# Tuning a nanobody against an HxlR-type helix-turn-helix protein

The target is a bacterial HTH hxlR-type domain-containing protein: MTKKISNSEKLFHCPVEATLSQIGGKYKMIILCHLIHDGTLRYNELQKYIPQATAKMLTQQLKELEHDGIIHRKVYPVVPPKTEYSLTERGKTLTDIIHSMRDWGRKYMAGSFEE

The starting binder is a nanobody of 122 residues: QVQLQESGGGLVQAGGSLRLSCAASGRTFGIVWMGWFRQAPGKEREFVAAVHWSDGSTYNADSVKGRFTISRDNAKNTVSLQMNSLKPEDTAVYYCAAFVEDEDTGPIHVYWGQGTQVTVSS

The two are predicted to dock like this:
Amino acid sequence: MTKKISNSEKLFHCPVEATLSQIGGKYKMIILCHLIHDGTLRYNELQKYIPQATAKMLTQQLKELEHDGIIHRKVYPVVPPKTEYSLTERGKTLTDIIHSMRDWGRKYMAGSFEE
Amino acid sequence: QVQLQESGGGLVQAGGSLRLSCAASGRTFGIVWMGWFRQAPGKEREFVAAVHWSDGSTYNADSVKGRFTISRDNAKNTVSLQMNSLKPEDTAVYYCAAFVEDEDTGPIHVYWGQGTQVTVSS
């Protein structure tokens, strides 16, 4: 099995572009940061953590992360409805990336965020 | 929106059987669970059984385990509840419920049918 594709197929320009295809987006890394720190979270808890996100945008980004196998969604047949999100094993591999983003922000954007 | 239509309720003697059916129509693409709840006079609505729409796994309340069987027909968007060994305490209005994703609002919404009366005489 070759690692190269025919000249008629397109590849990402570089590994960073490939990574961004799955975790790029306005709220995806913020969602993952909360899941790493707090564990399994309900939809309403994520809304409270990211109040600037519309319900539509938050939902779409969660669906994309689920499609890409980075988070797991569990829906319970209870009233009122309950939906939980957690990291998959693939999603947990992003922990070092999240920590590096945090460290860069602490070093170069001190004073721009709440501790 | 999702519309749910129940059928199959009625009067039956204790030890008897009934089969409830519920058909979903309208925007059915996002159904995650379908199932049944019931409400007896003077009581709160309680869970009976549900089936997960994509994988077919089922959950039953302890009070009906071994007596009630939920099943689905994804092609017809229909869920059924086979109720065997009925007891007077099963008397209630039975409501079909659908747990549906909504792309625009984000959370799961629950849609309810009109209800069908099941009465079990002793």

The site on the target combines helix residues (Tyr43, Ala55, Lys56, Thr59, Lys63), strand residues (Arg73, Val75, Tyr76, Thr83) and a nonpolar loop (Pro77, Val78, Val79, Pro81). Numbering runs sequentially along each chain, with no antibody scheme. All structures and binding outcomes here are computed predictions, and none is a laboratory measurement.

At the start, the binder's Val32 and Trp33, in CDR1, cover target Val75. Trp33, Ala50, Phe99, Ile108, Val110 and the framework residues Phe37 and Trp112 gather around the target's loop. In CDR3, Glu101 forms salt bridges with target Lys63 and Arg73, and Pro107 rests on target Tyr43. Each step swaps binder residues in the best design so far, which we call the baseline.

Step 1. With Val100Ala + His109Ile in place, predicted binding rises. Neither CDR3 position makes a lasting contact with the target before or after, so the contacts do not explain the gain. An effect on the loop's shape is possible, but neither swap can be credited alone. Both enter the baseline.

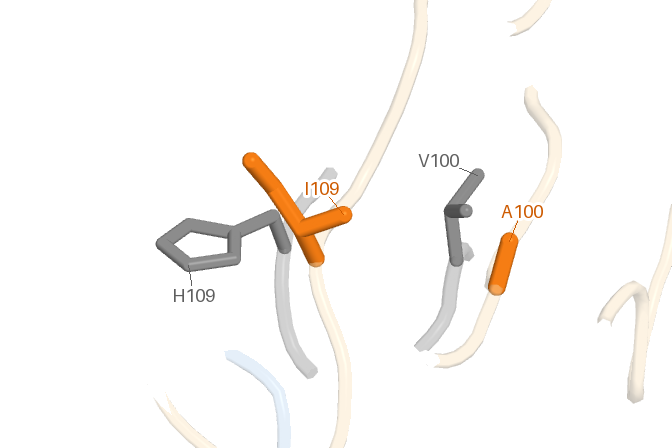
Val100Ala + His109Ile, with old side chains in gray and new ones in orange; target residues, blue in these close-ups, are too distant to appear here. Each close-up shows one of several predicted models, with close polar atoms joined by dashes; only those that persist from model to model count as bonds in the text.

Step 2. The Pro107Ile variant is predicted to bind better than the baseline. Proline lies against target Tyr43 and Thr83, whereas isoleucine meets Tyr43 and Ala55. Nearby, binder Thr105 settles on Ala55 and forms a backbone hydrogen bond to target Thr59, while binder Phe99 replaces Ile108 against target Pro81. Trading proline's rigid ring for a branched nonpolar side chain may let CDR3 fit the helices better. The swap is kept.

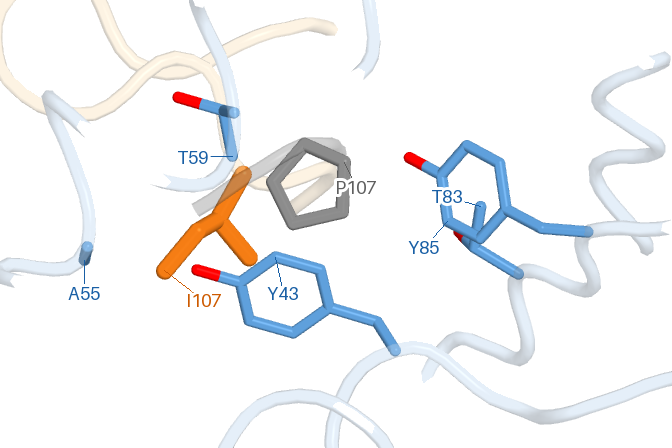
Pro107Ile beside target Tyr43, Ala55, Thr59, Thr83 and Tyr85.

Step 3. Ile107Asn makes the modelled binder stick less tightly. Asparagine stays against target Tyr43 and hydrogen-bonds to it and to Thr59, but both it and binder Thr105 are out of contact with target Ala55. The new bonds probably fail to repay the cost of taking a polar amide out of water. Ile107 stays.

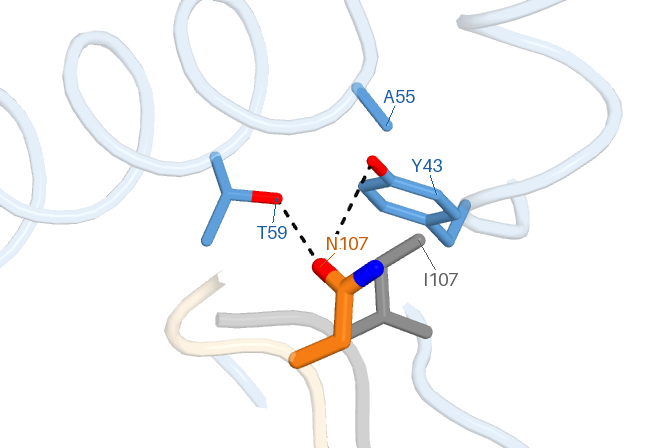
Ile107Asn with target Tyr43, Ala55 and Thr59.

Step 4. With Asp104Trp, predicted binding weakens. The small acid and the large aromatic ring each only graze target Lys56, so the contacts offer no clear cause. Losing a negative charge near that lysine, or exposing a greasy ring on CDR3, might contribute. The baseline keeps Asp104.

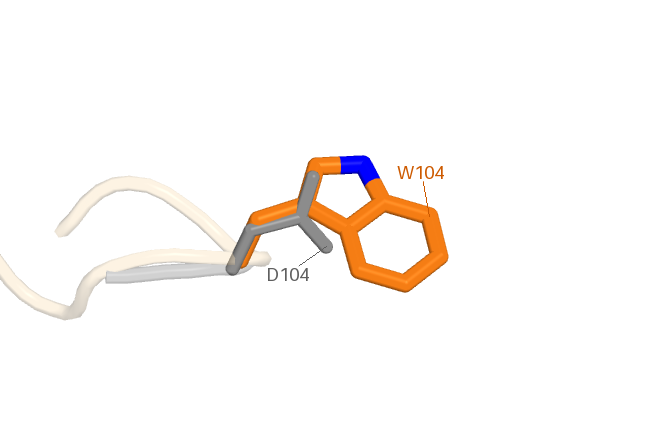
Asp104Trp, with no target residue near enough to be drawn.

Step 5. Trp33Leu modifies CDR1, and computed affinity falls. Leucine still touches target Val75 and Pro77, but it cannot reproduce the hydrogen bond from tryptophan's ring NH to the Val75 backbone. Other binder residues gain contacts around the target's strand and loop, while Thr105 and Ile107 leave target Ala55. Nonpolar contact alone seems insufficient at position 33, and Trp33 remains.

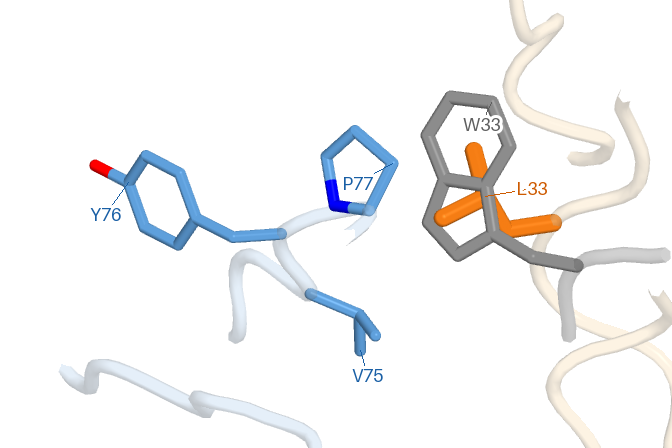
Trp33Leu next to target Val75, Tyr76 and Pro77.

Step 6. Predicted affinity following Gly106Leu turns out far lower. Glycine only brushes target Thr59, while leucine reaches Lys63 and Arg73 and makes a backbone hydrogen bond to Arg73. Meanwhile, binder Glu101 loses its salt bridge to Lys63, Thr105 leaves target Ala55, and Ile107 leaves target Tyr43. The added side chain appears to win its contacts by displacing its neighbours. It is not carried forward.

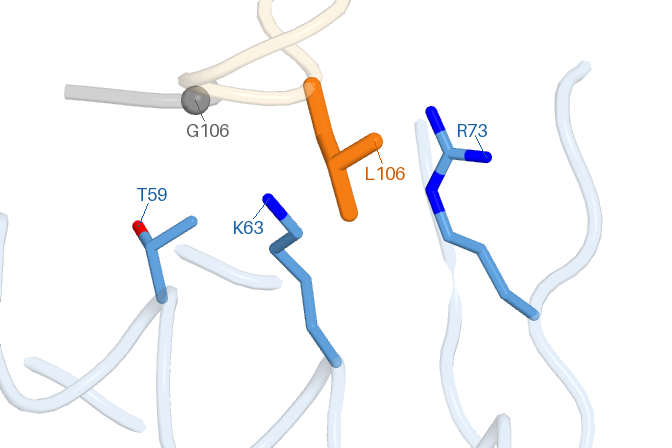
Gly106Leu among target Thr59, Lys63 and Arg73.

Step 7. With Ile109Pro in place, modelled binding falls sharply. Isoleucine has only a glancing contact with target Pro81, and proline has no stable one. The larger changes lie along CDR3, where Ile107 loses target Tyr43 and Ala55, and Thr105 also loses Ala55. Proline restricts the backbone and removes its NH, which could distort the loop from a distance. Ile109 is retained.

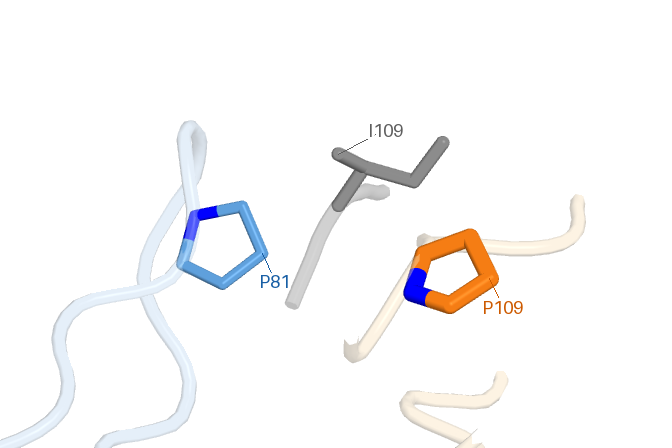
Ile109Pro near target Pro81.

Step 8. The Phe99Ile + Glu101Tyr variant is predicted to bind far worse than the baseline. It removes both the aromatic ring lying on target Pro77, Val78 and Pro81 and the charge paired with target Lys63 and Arg73. No reliable bound arrangement emerges, so the new contacts cannot be described. Either loss could matter, and both swaps are dropped.

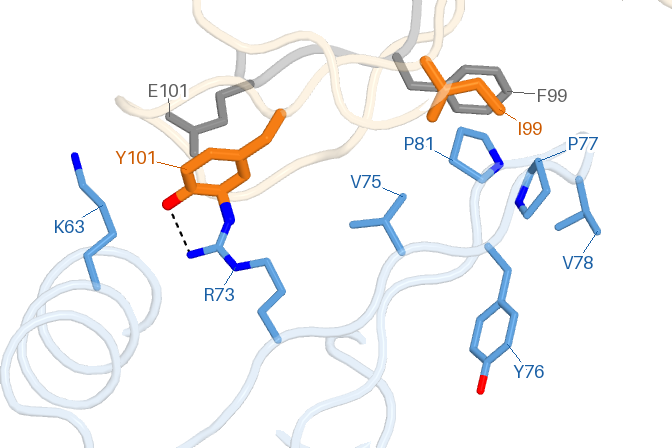
Phe99Ile + Glu101Tyr with target residues including Lys63, Arg73, Pro77, Val78 and Pro81.

Step 9. Together, Phe29Ser + Gly30Ser + Tyr59Lys make the modelled binder stick more tightly. Positions 29 and 30 in CDR1 have no persistent target contact in either form. In CDR2, binder Lys59 now leans on target Pro77, a contact tyrosine did not hold. Lysine's long hydrocarbon stem can suit a proline ring, but the serines may also help indirectly, so the credit belongs to the set. All three join the baseline.

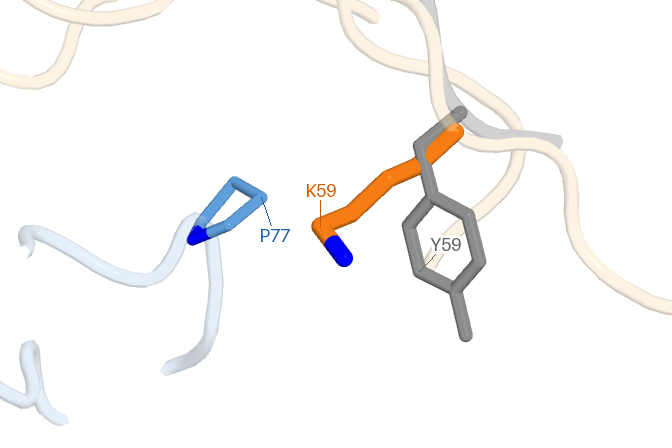
The Tyr59Lys swap beside target Pro77.

Step 10. With Trp33Phe + Ile107Val, computed binding weakens. Phenylalanine spreads over target Val75, Tyr76 and Pro77 but has no donor for the hydrogen bond to the Val75 backbone. Valine keeps target Tyr43 and falls short of Ala55. Binder Ala50 and Lys59 also leave Pro77 as Phe37 reaches it. The missing hydrogen bond is a plausible cause, though this step alone cannot separate the swaps. Neither is kept.

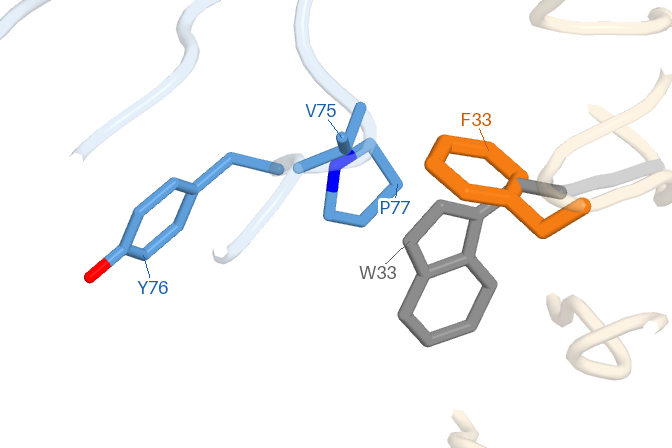
The Trp33Phe swap with target Val75, Tyr76 and Pro77.

Step 11. Trp33Tyr + Thr105Tyr alters CDR1 and CDR3, and predicted affinity falls steeply. Tyr33 retains contact with target Val75 and Pro77, but its hydroxyl does not replace tryptophan's hydrogen bond. Tyr105 preserves the backbone bond to target Thr59 yet loses Ala55, as does binder Ile107. Both ends of the interface change, so either may contribute. The baseline stands.

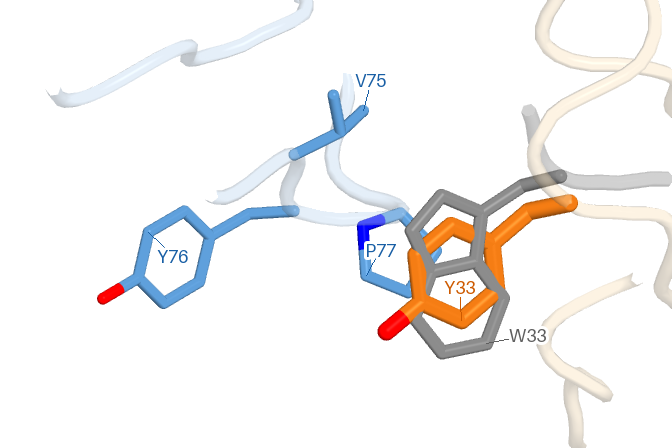
The Trp33Tyr swap alongside target Val75, Tyr76 and Pro77.

Step 12. Computed affinity following Trp33Phe + Phe99Leu + Ile109Tyr turns out much lower. The variant cannot be placed on the target with confidence. In the baseline, Trp33 and Phe99 both meet target Pro77, and Ile109 skims Pro81. Shrinking both aromatics may undermine the hold on that loop, but the individual effects are unknown. All three swaps are discarded.

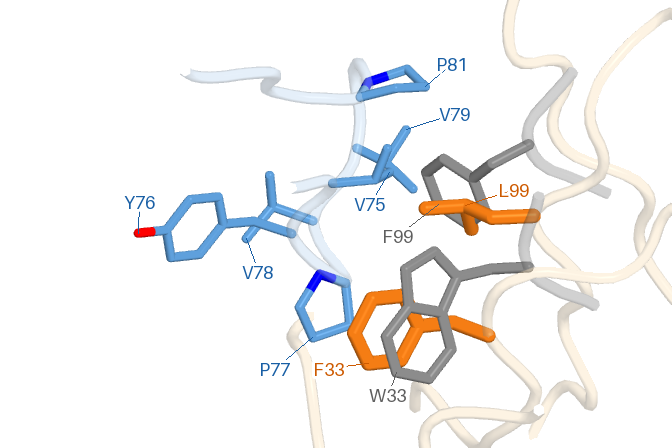
Trp33Phe and Phe99Leu with target Val75 through Val79 and Pro81.

Step 13. With Thr105Gly in place, predicted binding drops a long way. Threonine sits on target Ala55 and bonds through its backbone to Thr59, whereas glycine makes only faint contact with Thr59, Lys63 and Arg73. Binder Ile107 also loses Ala55, and Ile108 replaces Phe99 at target Pro81. Since even the backbone bond disappears, threonine's side chain probably helps hold this stretch in position. Thr105 stays.

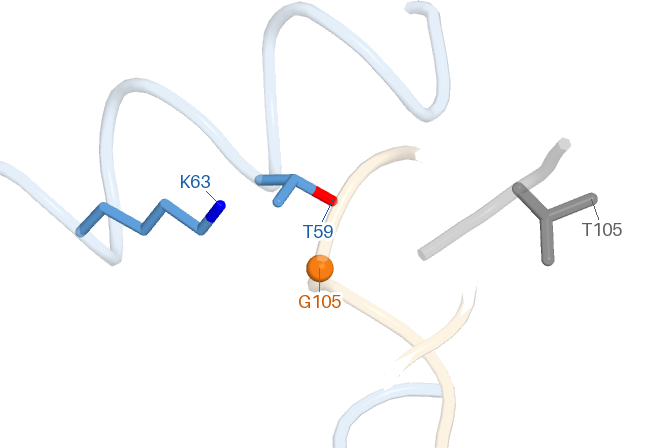
Thr105Gly near target Thr59 and Lys63, with the old binder overlaid on the new pose.

Step 14. The Trp33Asn + Thr105Val + Gly106Asp variant is expected to bind far worse than the baseline. It gives up the large ring on target Val75 and Pro77, removes the hydroxyl from the residue on Ala55, and puts an acid where glycine skirted Thr59. The resulting complex is too uncertain to interpret, so no single swap can be blamed. None is adopted.

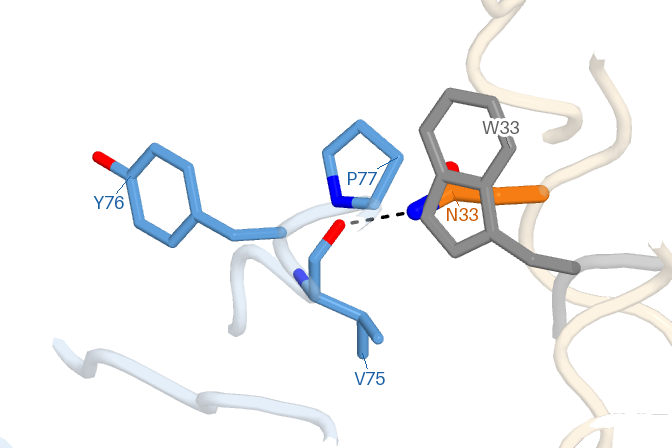
The Trp33Asn swap with target Val75, Tyr76 and Pro77.

Step 15. Val110Ile leaves the modelled binder sticking about as tightly as before. The longer CDR3 side chain keeps target Pro81 and adds Val79, while binder Phe99 loses its own contact with Pro81. This nonpolar patch seems to have room for another carbon without rewarding it. The baseline keeps Val110.

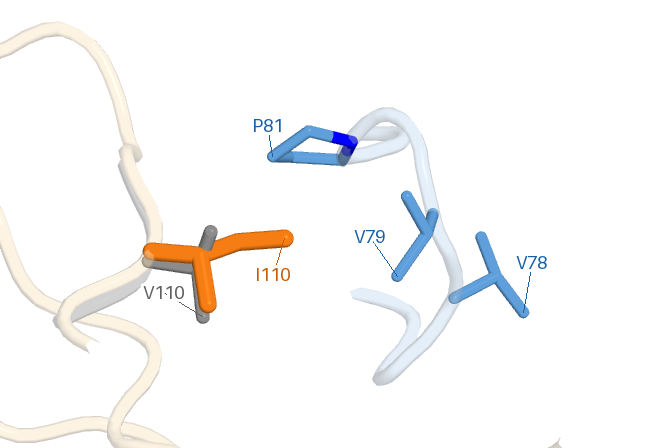
Val110Ile beside target Val78, Val79 and Pro81.

Step 16. With Thr105Gln, predicted binding weakens. Glutamine only grazes target Ala55 and Thr59, without threonine's backbone hydrogen bond, and binder Ile107 slips off Ala55. A long, flexible side chain appears to seat this segment less well than a compact one that branches near the backbone. Thr105 is retained.

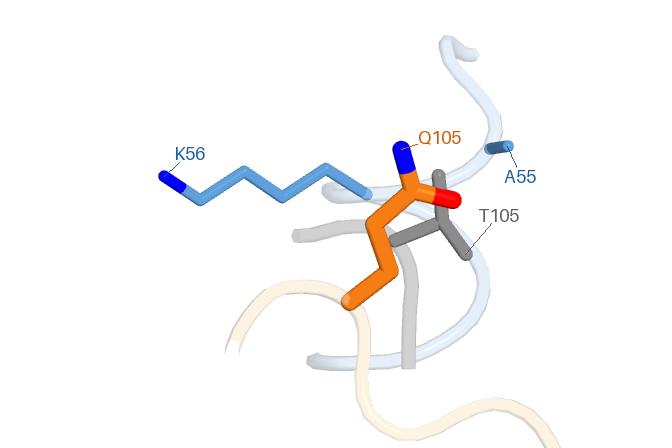
Thr105Gln near target Ala55 and Lys56.

Step 17. Phe99Met changes the base of CDR3, and computed affinity falls. Methionine holds on to target Pro77 and Val78 but misses Pro81. That contact also vanishes in step 15 at no clear cost, so it may not be the whole explanation. A flat, rigid ring may simply match this loop better than a flexible chain. Phe99 remains.

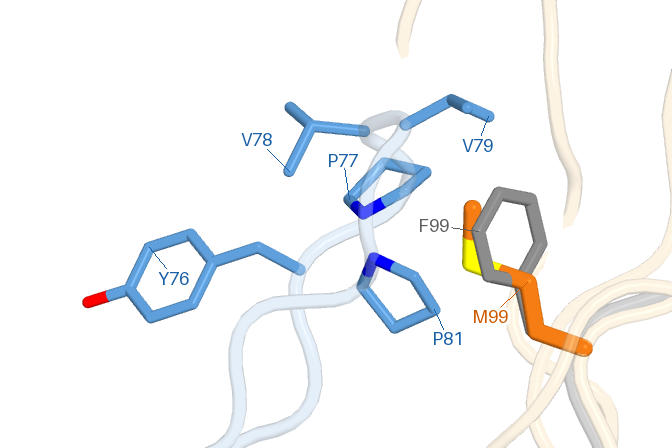
Phe99Met with target Tyr76, Pro77, Val78, Val79 and Pro81.

Step 18. Predicted affinity following Phe99Leu + Asp104Gly + Gly106Asp turns out far lower. Asp106 gains salt bridges to target Lys63 and Arg73 and hydrogen bonds to Arg73 and Tyr85, but sits close to the like-charged target Glu66. Gly104 scarcely meets the target, Leu99 keeps Pro77 while losing Val78 and Pro81, and binder Thr105 loses both Ala55 and its bond to Thr59. The swaps cannot be separated, but the new polar contacts apparently do not offset the disruption. The baseline is unchanged.

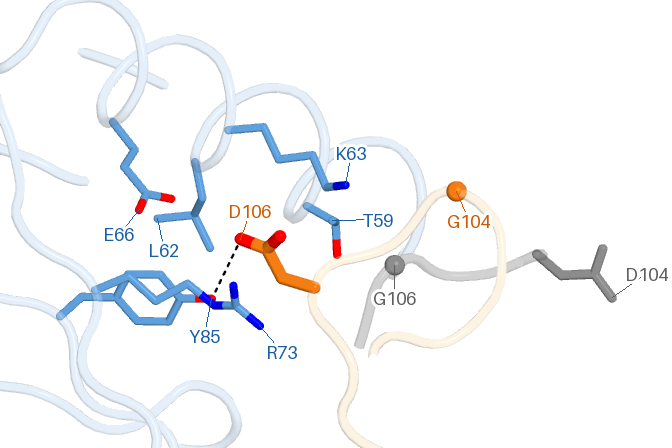
Asp104Gly and Gly106Asp among target Thr59, Leu62, Lys63, Glu66, Arg73 and Tyr85.

Step 19. With Ile107Val in place, predicted binding stays about level. Valine keeps target Tyr43 and gives up Ala55, suggesting that nonpolar contact with the tyrosine matters more here than the extra reach. This also points to Trp33Phe as the likelier source of the decline in step 10. Ile107 stays in the baseline.

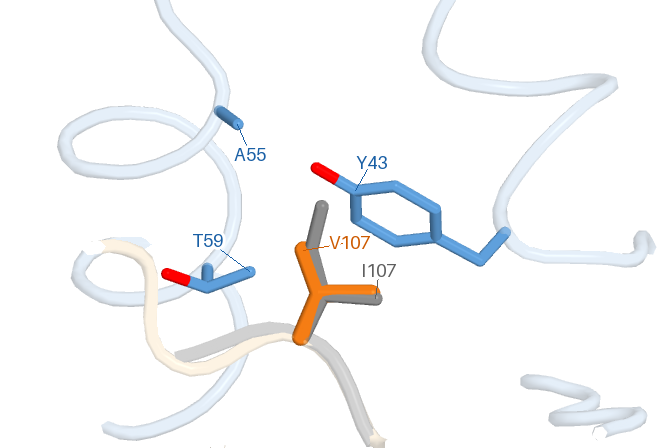
Ile107Val beside target Tyr43, Ala55 and Thr59.

The best design carries Phe29Ser + Gly30Ser + Tyr59Lys + Val100Ala + Pro107Ile + His109Ile, from steps 1, 2 and 9. It is predicted to bind far better than the starting nanobody, and its interface is modelled with confidence.

Its sequence is: QVQLQESGGGLVQAGGSLRLSCAASGRTSSIVWMGWFRQAPGKEREFVAAVHWSDGSTKNADSVKGRFTISRDNAKNTVSLQMNSLKPEDTAVYYCAAFAEDEDTGIIIVYWGQGTQVTVSS

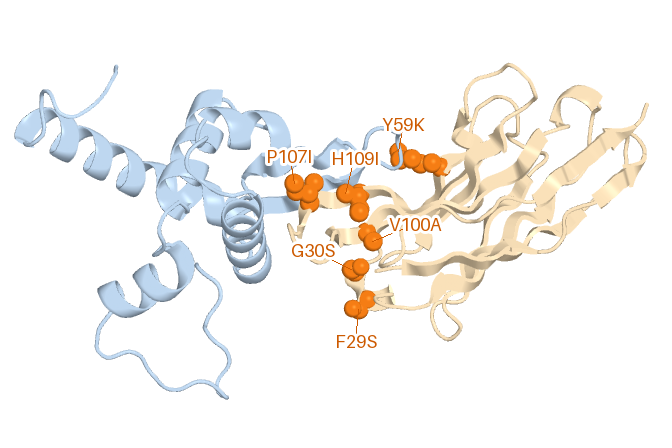
The whole final complex, with the target in pale blue, the binder in pale orange and side chains that differ from the start as orange spheres.

So what does this target want from a binder? Along its strand and loop, from Val75 to Pro81, the predictions favor a nonpolar cover built around two aromatics. Binder position 33 does best with tryptophan, which combines a broad ring with a hydrogen bond to the target backbone, and position 99 does best with phenylalanine. Position 110 accepts valine or isoleucine. Binder Val32, Phe37, Phe47, Ala50, Lys59, Ile108 and Trp112 complete the surface, though none is tested alone.

At the target's helices, the predictions favor a CDR3 with compact threonine at 105, glycine at 106, and a branched nonpolar residue at 107, either isoleucine or valine, against target Tyr43. Binder Glu101 complements target Lys63 and Arg73, so an acid there looks worth keeping, although its contribution is never isolated.

The predictions argue against shrinking the aromatics at 33 and 99, replacing Thr105, adding a side chain at 106, or placing tryptophan at 104, asparagine at 107 or proline at 109. They also suggest judging a swap by what happens to its neighbours, since several variants gain attractive contacts while losing others nearby and end up with weaker predicted binding.